The site on this bacterial monooxygenase poses a problem of mixed chemistry: aromatic and aliphatic side chains, which favor burial, lie among charged and polar ones, which need partners once water is displaced. The candidate binder is a helical minibinder of 72 residues. All structures and outcomes here are computed by a structural model, and though plausible, they are untested by experiment.

Target sequence: MIMVILHYPALLPTLEELRADKEKSVPFFESEIPGLIDKTWGTNERTGRGASVYHFEDLVSAEAWFNSERQRSFRAQNNATLEYFDVAAVAFKRPLKEHARA

Starting binder, the first lead: MSSASSLRRFFEVLLKWAEEARAAFRNHGSFSDEEIREIEEARESYENDDDDSDSLYKAANRLLRFLQRYYF

Predicted structure:
């Protein structure tokens, strides 16, 4: 299992705007990317930085998504960087039922 | 090189990438009619725009938002 972390400048001014925008792409990521297990978007409003964390079944699947020329060029133009990690272990505590935070 | 000419070139690149992304992801049912219309309207703005940069700037931002939605 492969973890990929994408770092980028914040895309939208607020967390609420980011959530609304990313809701549009959720169905695509749930069904359209071979080998994708899950994806999480995050933003830090204090620093102006964003991140996306992906888990893929294997490296081949992860590279098939990220290594197109248009995606590499788009990352370079937008100051985005990727890091790949082999998943060593997972500690899993049941998710809290969280309400949207302000 | 003028700022309008630079904006138009930047717009052309964004439009090309958005259309290529749509083509690569077609038949997956992931794009809304609104998202498809946004790309089509941006193409029309490109084809019909004069050297006034305001409409090009607005269209470029819509294309950038679309690309960020699916690549980030």
């Amino acid at each position: 299992m492969i973890m990929v972390i994408l770092h980028y400048p914040a895309l939208l001014p607020t967390l609420e705007e980011l959530r609304a925008d990313k809701e549009k792409s959720v169905p695509f990521f749930e069904s359209e990317i071979p080998g994708l297990i899950d994806k999480t978007w995050g933003t830090n409003e204090r620093t102006g930085r964003g991140a996306s964390v992906y888990h893929f079944e294997d490296l081949v699947s992860a590279e098939a998504w990220f290594n197109s020329e248009r995606q590499r060029s788009f990352r370079a133009q937008n100051n985005a960087t990727l890091e790949y990690f082999d998943v060593a272990a997972v500690a899993f505590k049941r998710p809290l039922k969280e309400h949207a935070r302000a | 090189m003028s700022s309008a000419s630079s904006l138009r070139r930047f717009f052309e690149v964004l439009l090309k990438w958005a259309e290529e992304a749509r083509a690569a992801f077609r038949n997956h049912g992931s794009f809304s009619d609104e998202e498809i219309r946004e790309i089509e309207e941006a193409r029309e703005s490109y084809e019909n725009d004069d050297d006034d940069s305001d409409s090009l700037y607005k269209a470029a931002n819509r294309l950038l938002r679309f690309l960020q939605r699916y690549y980030f």

Target residues are marked as such; all others are the binder's.

## Variant 1

Problem: What follows from Q68F in helix 3 and F72S at the C-terminus?

Solution: Predicted binding is reduced. In the current lead, Q68 lies against target L11 and F74, while F72 nestles among target L6, Y8, L11 and F74. Serine probably cannot fill that hydrophobic pocket, but the variant has no reliable pose to confirm this.

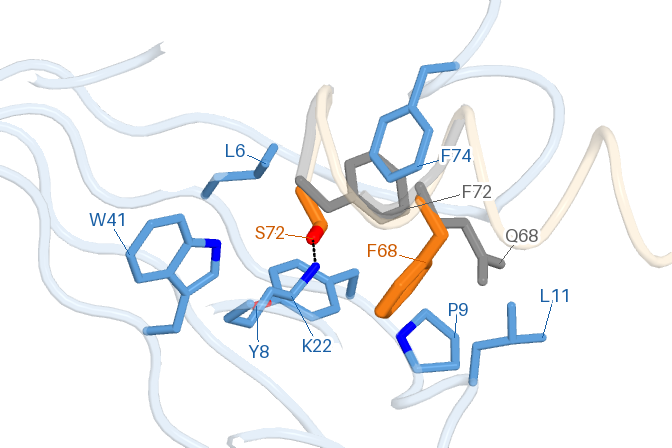
F72S and Q68F near target Y8, L11 and F74, with old side chains gray, new ones orange and target residues blue. In every panel, a dashed line is a polar contact in that particular model; the description keeps to bonds found in a majority of the models.

## Variant 2

Problem: How does the binder respond to E20D in helix 1 and Y71R in helix 3?

Solution: The modelled interaction gets much weaker. E20 only grazes target R70, whereas Y71 hydrogen-bonds to it and touches target W65 and F74. Arginine might be repelled there, though the pose is too uncertain to tell.

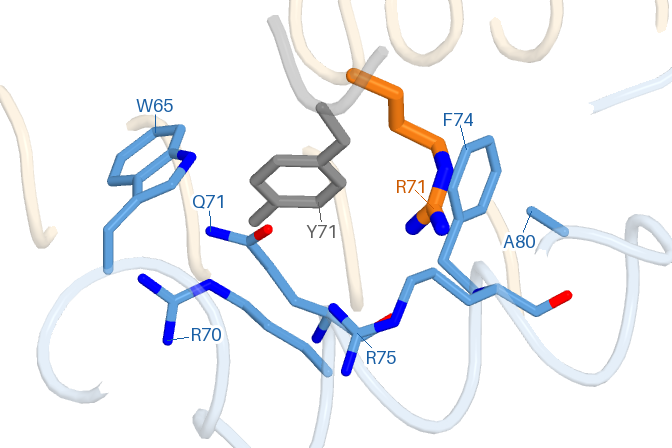
Y71R, laid onto the earlier pose, near target W65, R70 and F74.

## Variant 3

Problem: What do A24E in helix 1 and L64N in helix 3 do?

Solution: They are predicted to improve binding greatly. A24 hardly reached target R70; E24 forms a salt bridge with it and touches target W65. N64 keeps leucine's contact with target F74 and adds hydrogen bonds to target Q77 and N78. Either new polar pairing could explain the gain. This becomes the current lead.

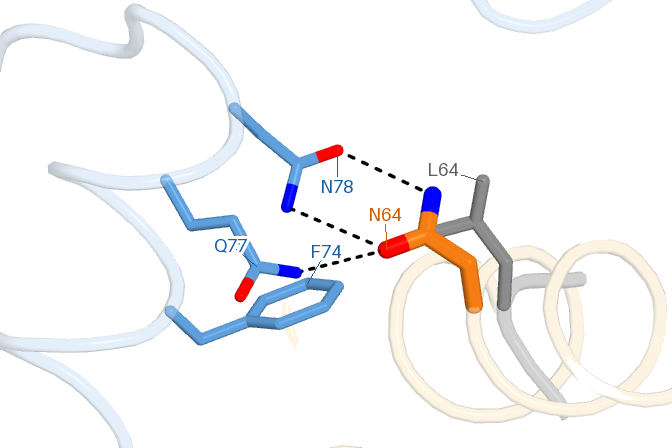
L64N beside target F74, Q77 and N78.

## Variant 4

Problem: What happens with W17I and E20D in helix 1?

Solution: Predicted binding is reduced. W17 spans target R70, S73, F74 and Q77, but isoleucine reaches only target S73 and F74. The shorter D20 loses the salt bridge that E20 makes to target R70 in the current lead. Both losses may matter.

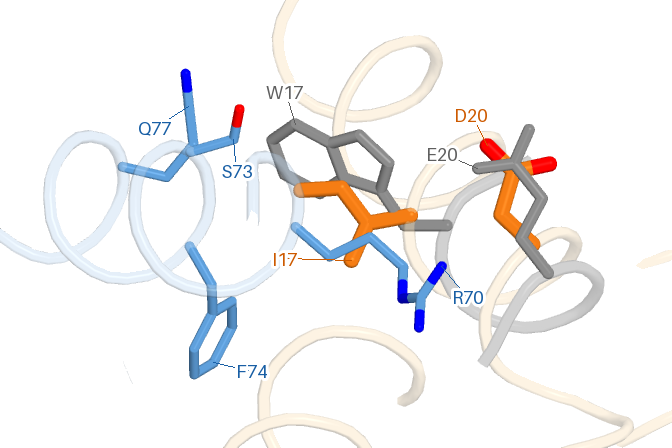
W17I and E20D beside target R70, S73, F74 and Q77.

## Variant 5

Problem: How do L14K and E20G fare in helix 1?

Solution: They are predicted to impair binding severely. Like leucine, K14 only brushes target F74 and Q77. G20 gives up the salt bridge to target R70, and glycine's flexibility may also loosen the helix.

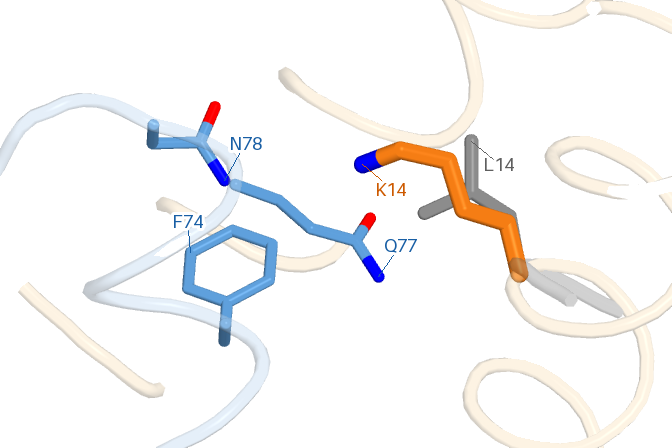
L14K near target F74, Q77 and N78.

## Variant 6

Problem: What comes of A21E and E24D in helix 1?

Solution: The modelled interaction gets weaker. E21 gains a salt bridge to target R70, but D24 loses its own, along with contact to target W65. Acid placement and reach seem to matter.

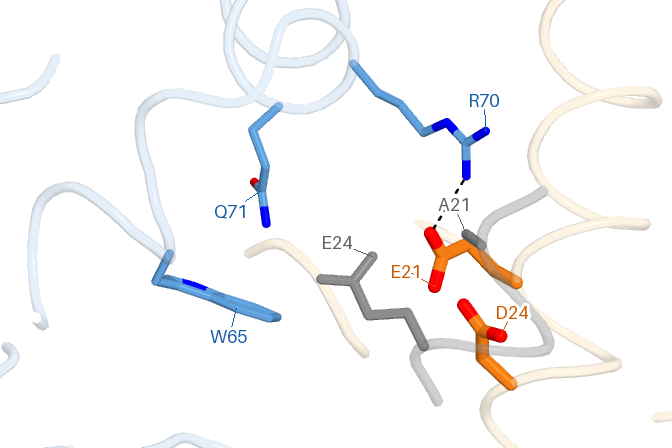
A21E and E24D near target W65 and R70.

## Variant 7

Problem: What is the effect of E20W with Q68F?

Solution: Predicted binding is sharply reduced. W20 rests on target R70 without pairing its charge. F68 gains target Y8 but loses target F74 and the hydrogen bond to target N78. The added rings apparently do not repay these losses.

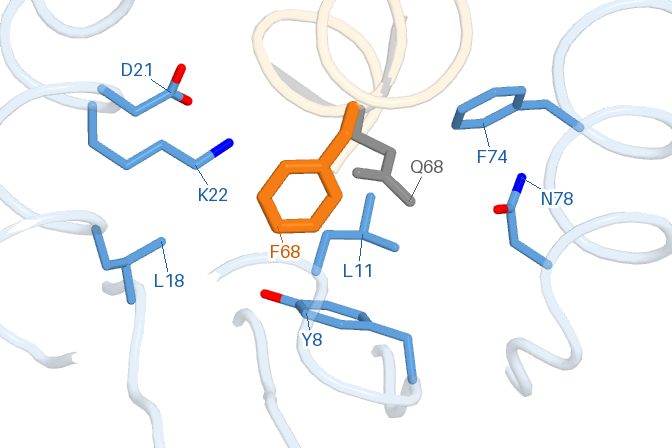
Q68F among target Y8, L11, K22, F74 and N78.

## Variant 8

Problem: What about F10E and E20F in helix 1, plus Y70S and F72V near the C-terminus?

Solution: The set is predicted to impair binding greatly. It removes rings that met target Q77 (F10), target F28 (Y70) and the hydrophobic pocket (F72), as well as E20's salt bridge. No dependable pose emerges, so the cause stays open.

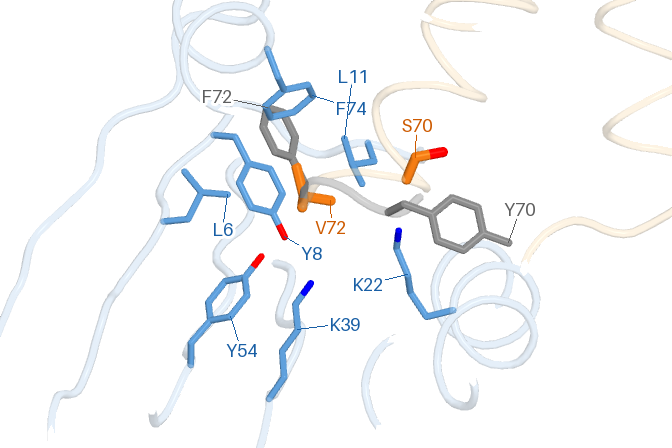
F72V and Y70S near target L6, Y8, L11 and F74.

## Variant 9

Problem: How do F10I, A21G, the loop mutation H28L and Y71Q act together?

Solution: The modelled interaction gets far weaker. I10 and G21 nearly lose target Q77 and R70, respectively, and L28 loses target P27 and E32. Q71 still hydrogen-bonds to target R70 but leaves target W65. Thinner packing overall is a likely cause.

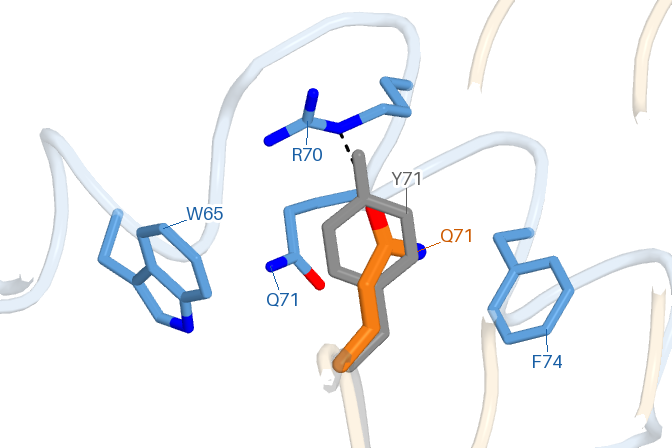
Y71Q beside target W65, R70 and F74.

## Variant 10

Problem: What results from A21F in helix 1 and H28S in the following loop?

Solution: Predicted binding is improved. Where alanine touched target R70, F21 reaches target F28 and W65. S28 keeps only histidine's contact with target E32. The new aromatic packing plausibly outweighs this shrinkage and the loss of N64's hydrogen bonds. This is now the current lead.

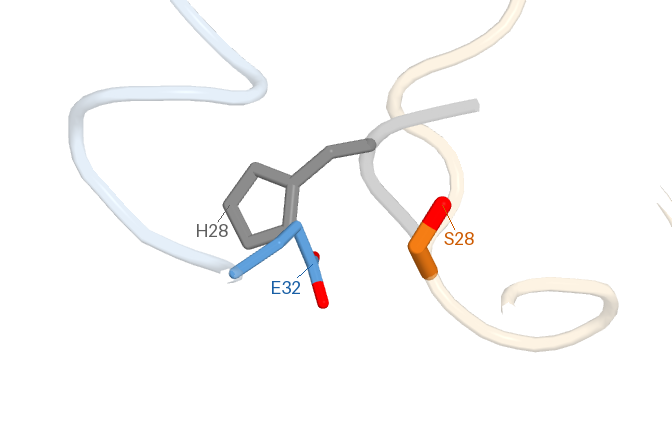
H28S beside target E32, with the old binder laid onto the new pose.

## Variant 11

Problem: What do E20D and Q68F do in this background?

Solution: Predicted binding is essentially unchanged. D20 touches target R70 without the salt bridge. F68 trades the hydrogen bond to target N78 for packing on target Y8, this time keeping target F74. Both mutations seem tolerable here, or their effects cancel. The current lead stays.

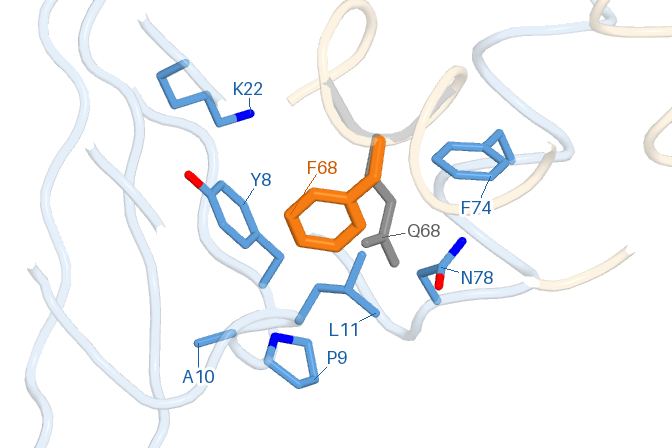
Q68F among target Y8, L11, F74 and N78.

## Variant 12

Problem: What follows from V13I and F25Y in helix 1, with Q68H and Y71H in helix 3?

Solution: The modelled interaction gets stronger. I13 just reaches target Q77, and Y25 keeps phenylalanine's contacts with target F28, E32 and W65. H68 stays on target L11 and F74 but loses the hydrogen bond to target N78. H71 leaves target W65 yet still hydrogen-bonds to target R70.

Elsewhere, F21 gains target R70 and R65 gains target L11 and D21, while E20's salt bridge disappears. These mixed changes do not clearly explain the gain. All four mutations enter the current lead.

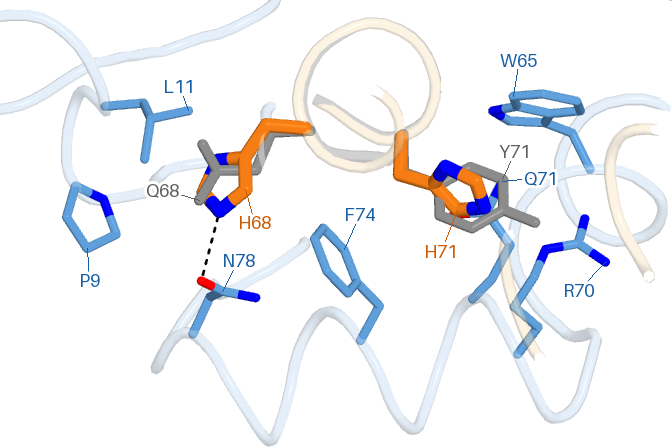
Y71H and Q68H near target L11, W65, R70 and F74.

## Variant 13

Problem: How does the binder take E24G with F72W?

Solution: Predicted binding is heavily reduced. Glycine cannot form E24's salt bridge to target R70, and tryptophan may be too bulky for F72's pocket. Without a trustworthy pose, both explanations are tentative.

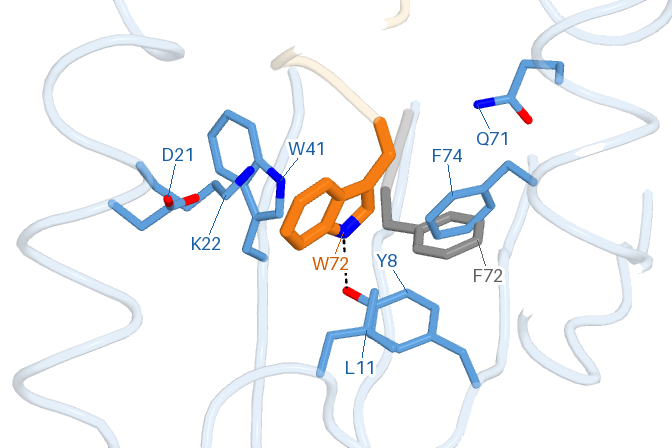
F72W near target Y8, L11, W41 and F74.

## Variant 14

Problem: What is the effect of W17V with H71L?

Solution: The pair is predicted to impair binding strongly. V17 retains only target R70 from tryptophan's broad footprint. L71 gains target W65 but cannot replace histidine's hydrogen bond to target R70. Both probably contribute.

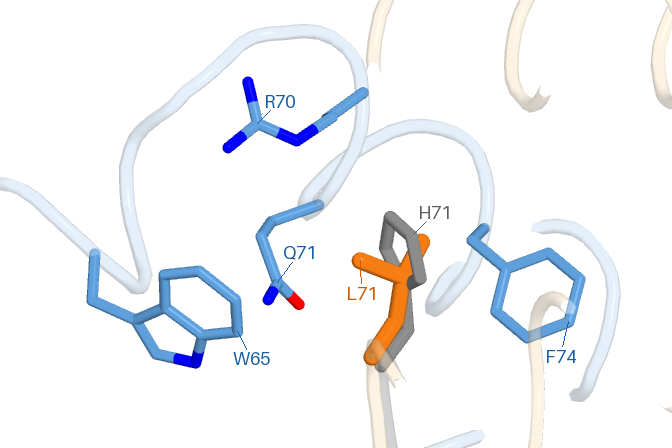
H71L beside target W65, R70 and F74.

## Variant 15

Problem: What happens with I13G, L14T and E24R in helix 1, plus H71M?

Solution: The modelled interaction gets weaker. Positions 13 and 14 had little contact to lose. R24 gives up the salt bridge to target R70, and M71 touches that arginine without histidine's hydrogen bond. Losing these polar partnerships is a plausible cause.

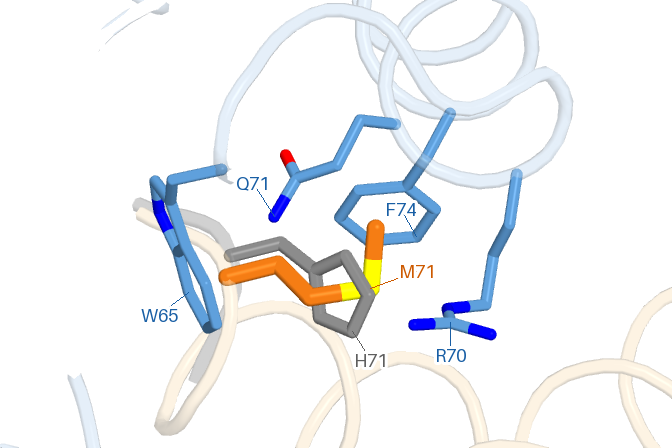
H71M beside target R70, Q71 and F74.

## Variant 16

Problem: How does W17V fare alongside N48E in helix 2?

Solution: Predicted binding is reduced. Position 48 has no lasting target contact before or after, while V17 again loses target S73, F74 and Q77. That points toward the missing tryptophan.

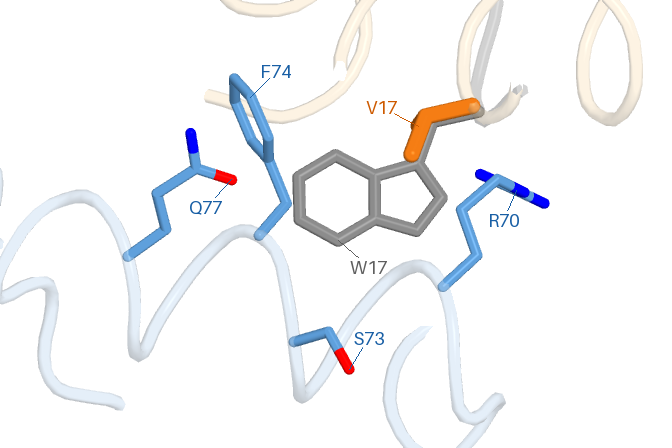
W17V beside target R70, S73, F74 and Q77.

## Variant 17

Problem: What comes of Y25F together with R65L, H68Q and Y70R in helix 3?

Solution: They are predicted to impair binding greatly. F25 loses target W65, Q68 loses target F74, and R70 loses tyrosine's contact with target S25. L65 keeps target L12 but drops target L11 and the salt bridge to target D21. The damage may be cumulative.

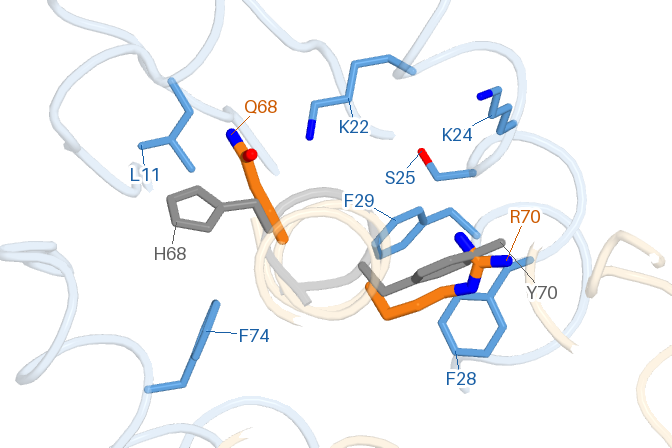
H68Q and Y70R near target L11, S25, F28 and F74.

## Variant 18

Problem: What does W17V do when paired with E20D?

Solution: The modelled interaction gets weaker. Either acid at position 20 merely skims target R70, while V17 sheds the same contacts as before. The repeated pattern suggests that position 17 needs a broad side chain.

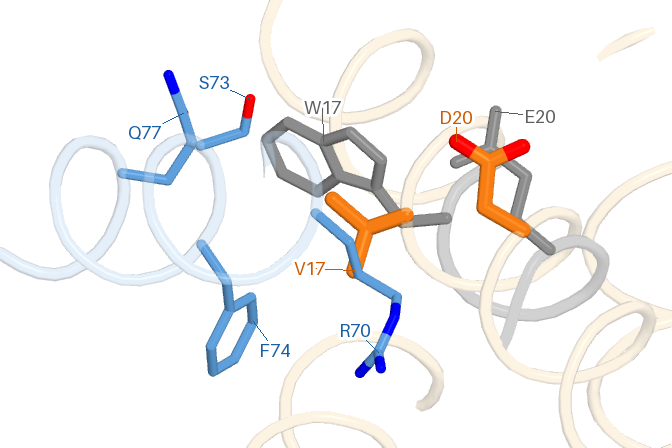
W17V and E20D beside target R70, S73, F74 and Q77.

## Variant 19

Problem: What results from R69Y and H71V in helix 3?

Solution: Predicted binding is greatly reduced. Y69 hydrogen-bonds to target D21 but loses arginine's salt bridge. V71 still touches target Q71 and F74, without the hydrogen bond to target R70. Relieving R69's possible repulsion from target K24 apparently does not compensate.

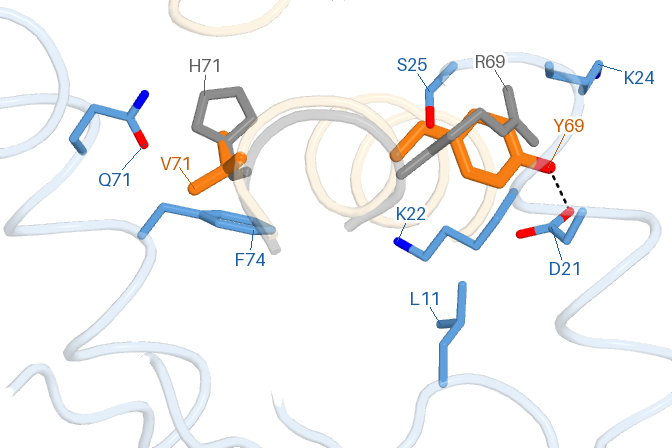
R69Y and H71V near target D21, K24, Q71 and F74.

## What the target wants

The best design is variant 12, predicted to bind far better than the start. It carries V13I, A21F, A24E, F25Y, H28S, L64N, Q68H and Y71H.

Final sequence: MSSASSLRRFFEILLKWAEEFRAEYRNSGSFSDEEIREIEEARESYENDDDDSDSLYKAANRLNRFLHRYHF

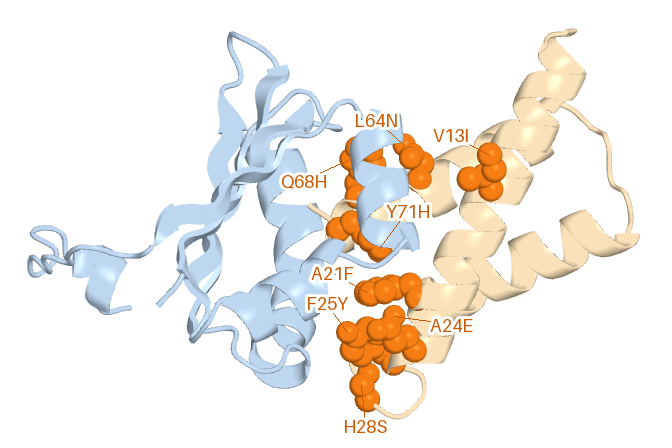
The final complex, with the target pale blue, the binder pale orange and side chains that differ from the start as orange spheres.

Because mutations always came in groups, individual preferences are inferences. In helix 1, the predictions favor tryptophan at 17 across target S73, F74 and Q77, aromatic rings at 21 and 25 against target F28 and W65, and glutamate at 24 to pair with target R70.

In helix 3, they favor arginines at 65 and 69 near target D21, tyrosine at 70 on target F28, and histidine or tyrosine at 71, combining a ring with a hydrogen bond to target R70. Position 68, beside target L11 and F74, seems more permissive. The terminal F72 fills the pocket by target L6 and Y8 while its backbone hydrogen-bonds to target K39, W41 and S52.

The predictions argue against shrinking W17, resizing F72, removing the ring at 71, shortening or reversing the acid at 24, and putting glycine into helix 1.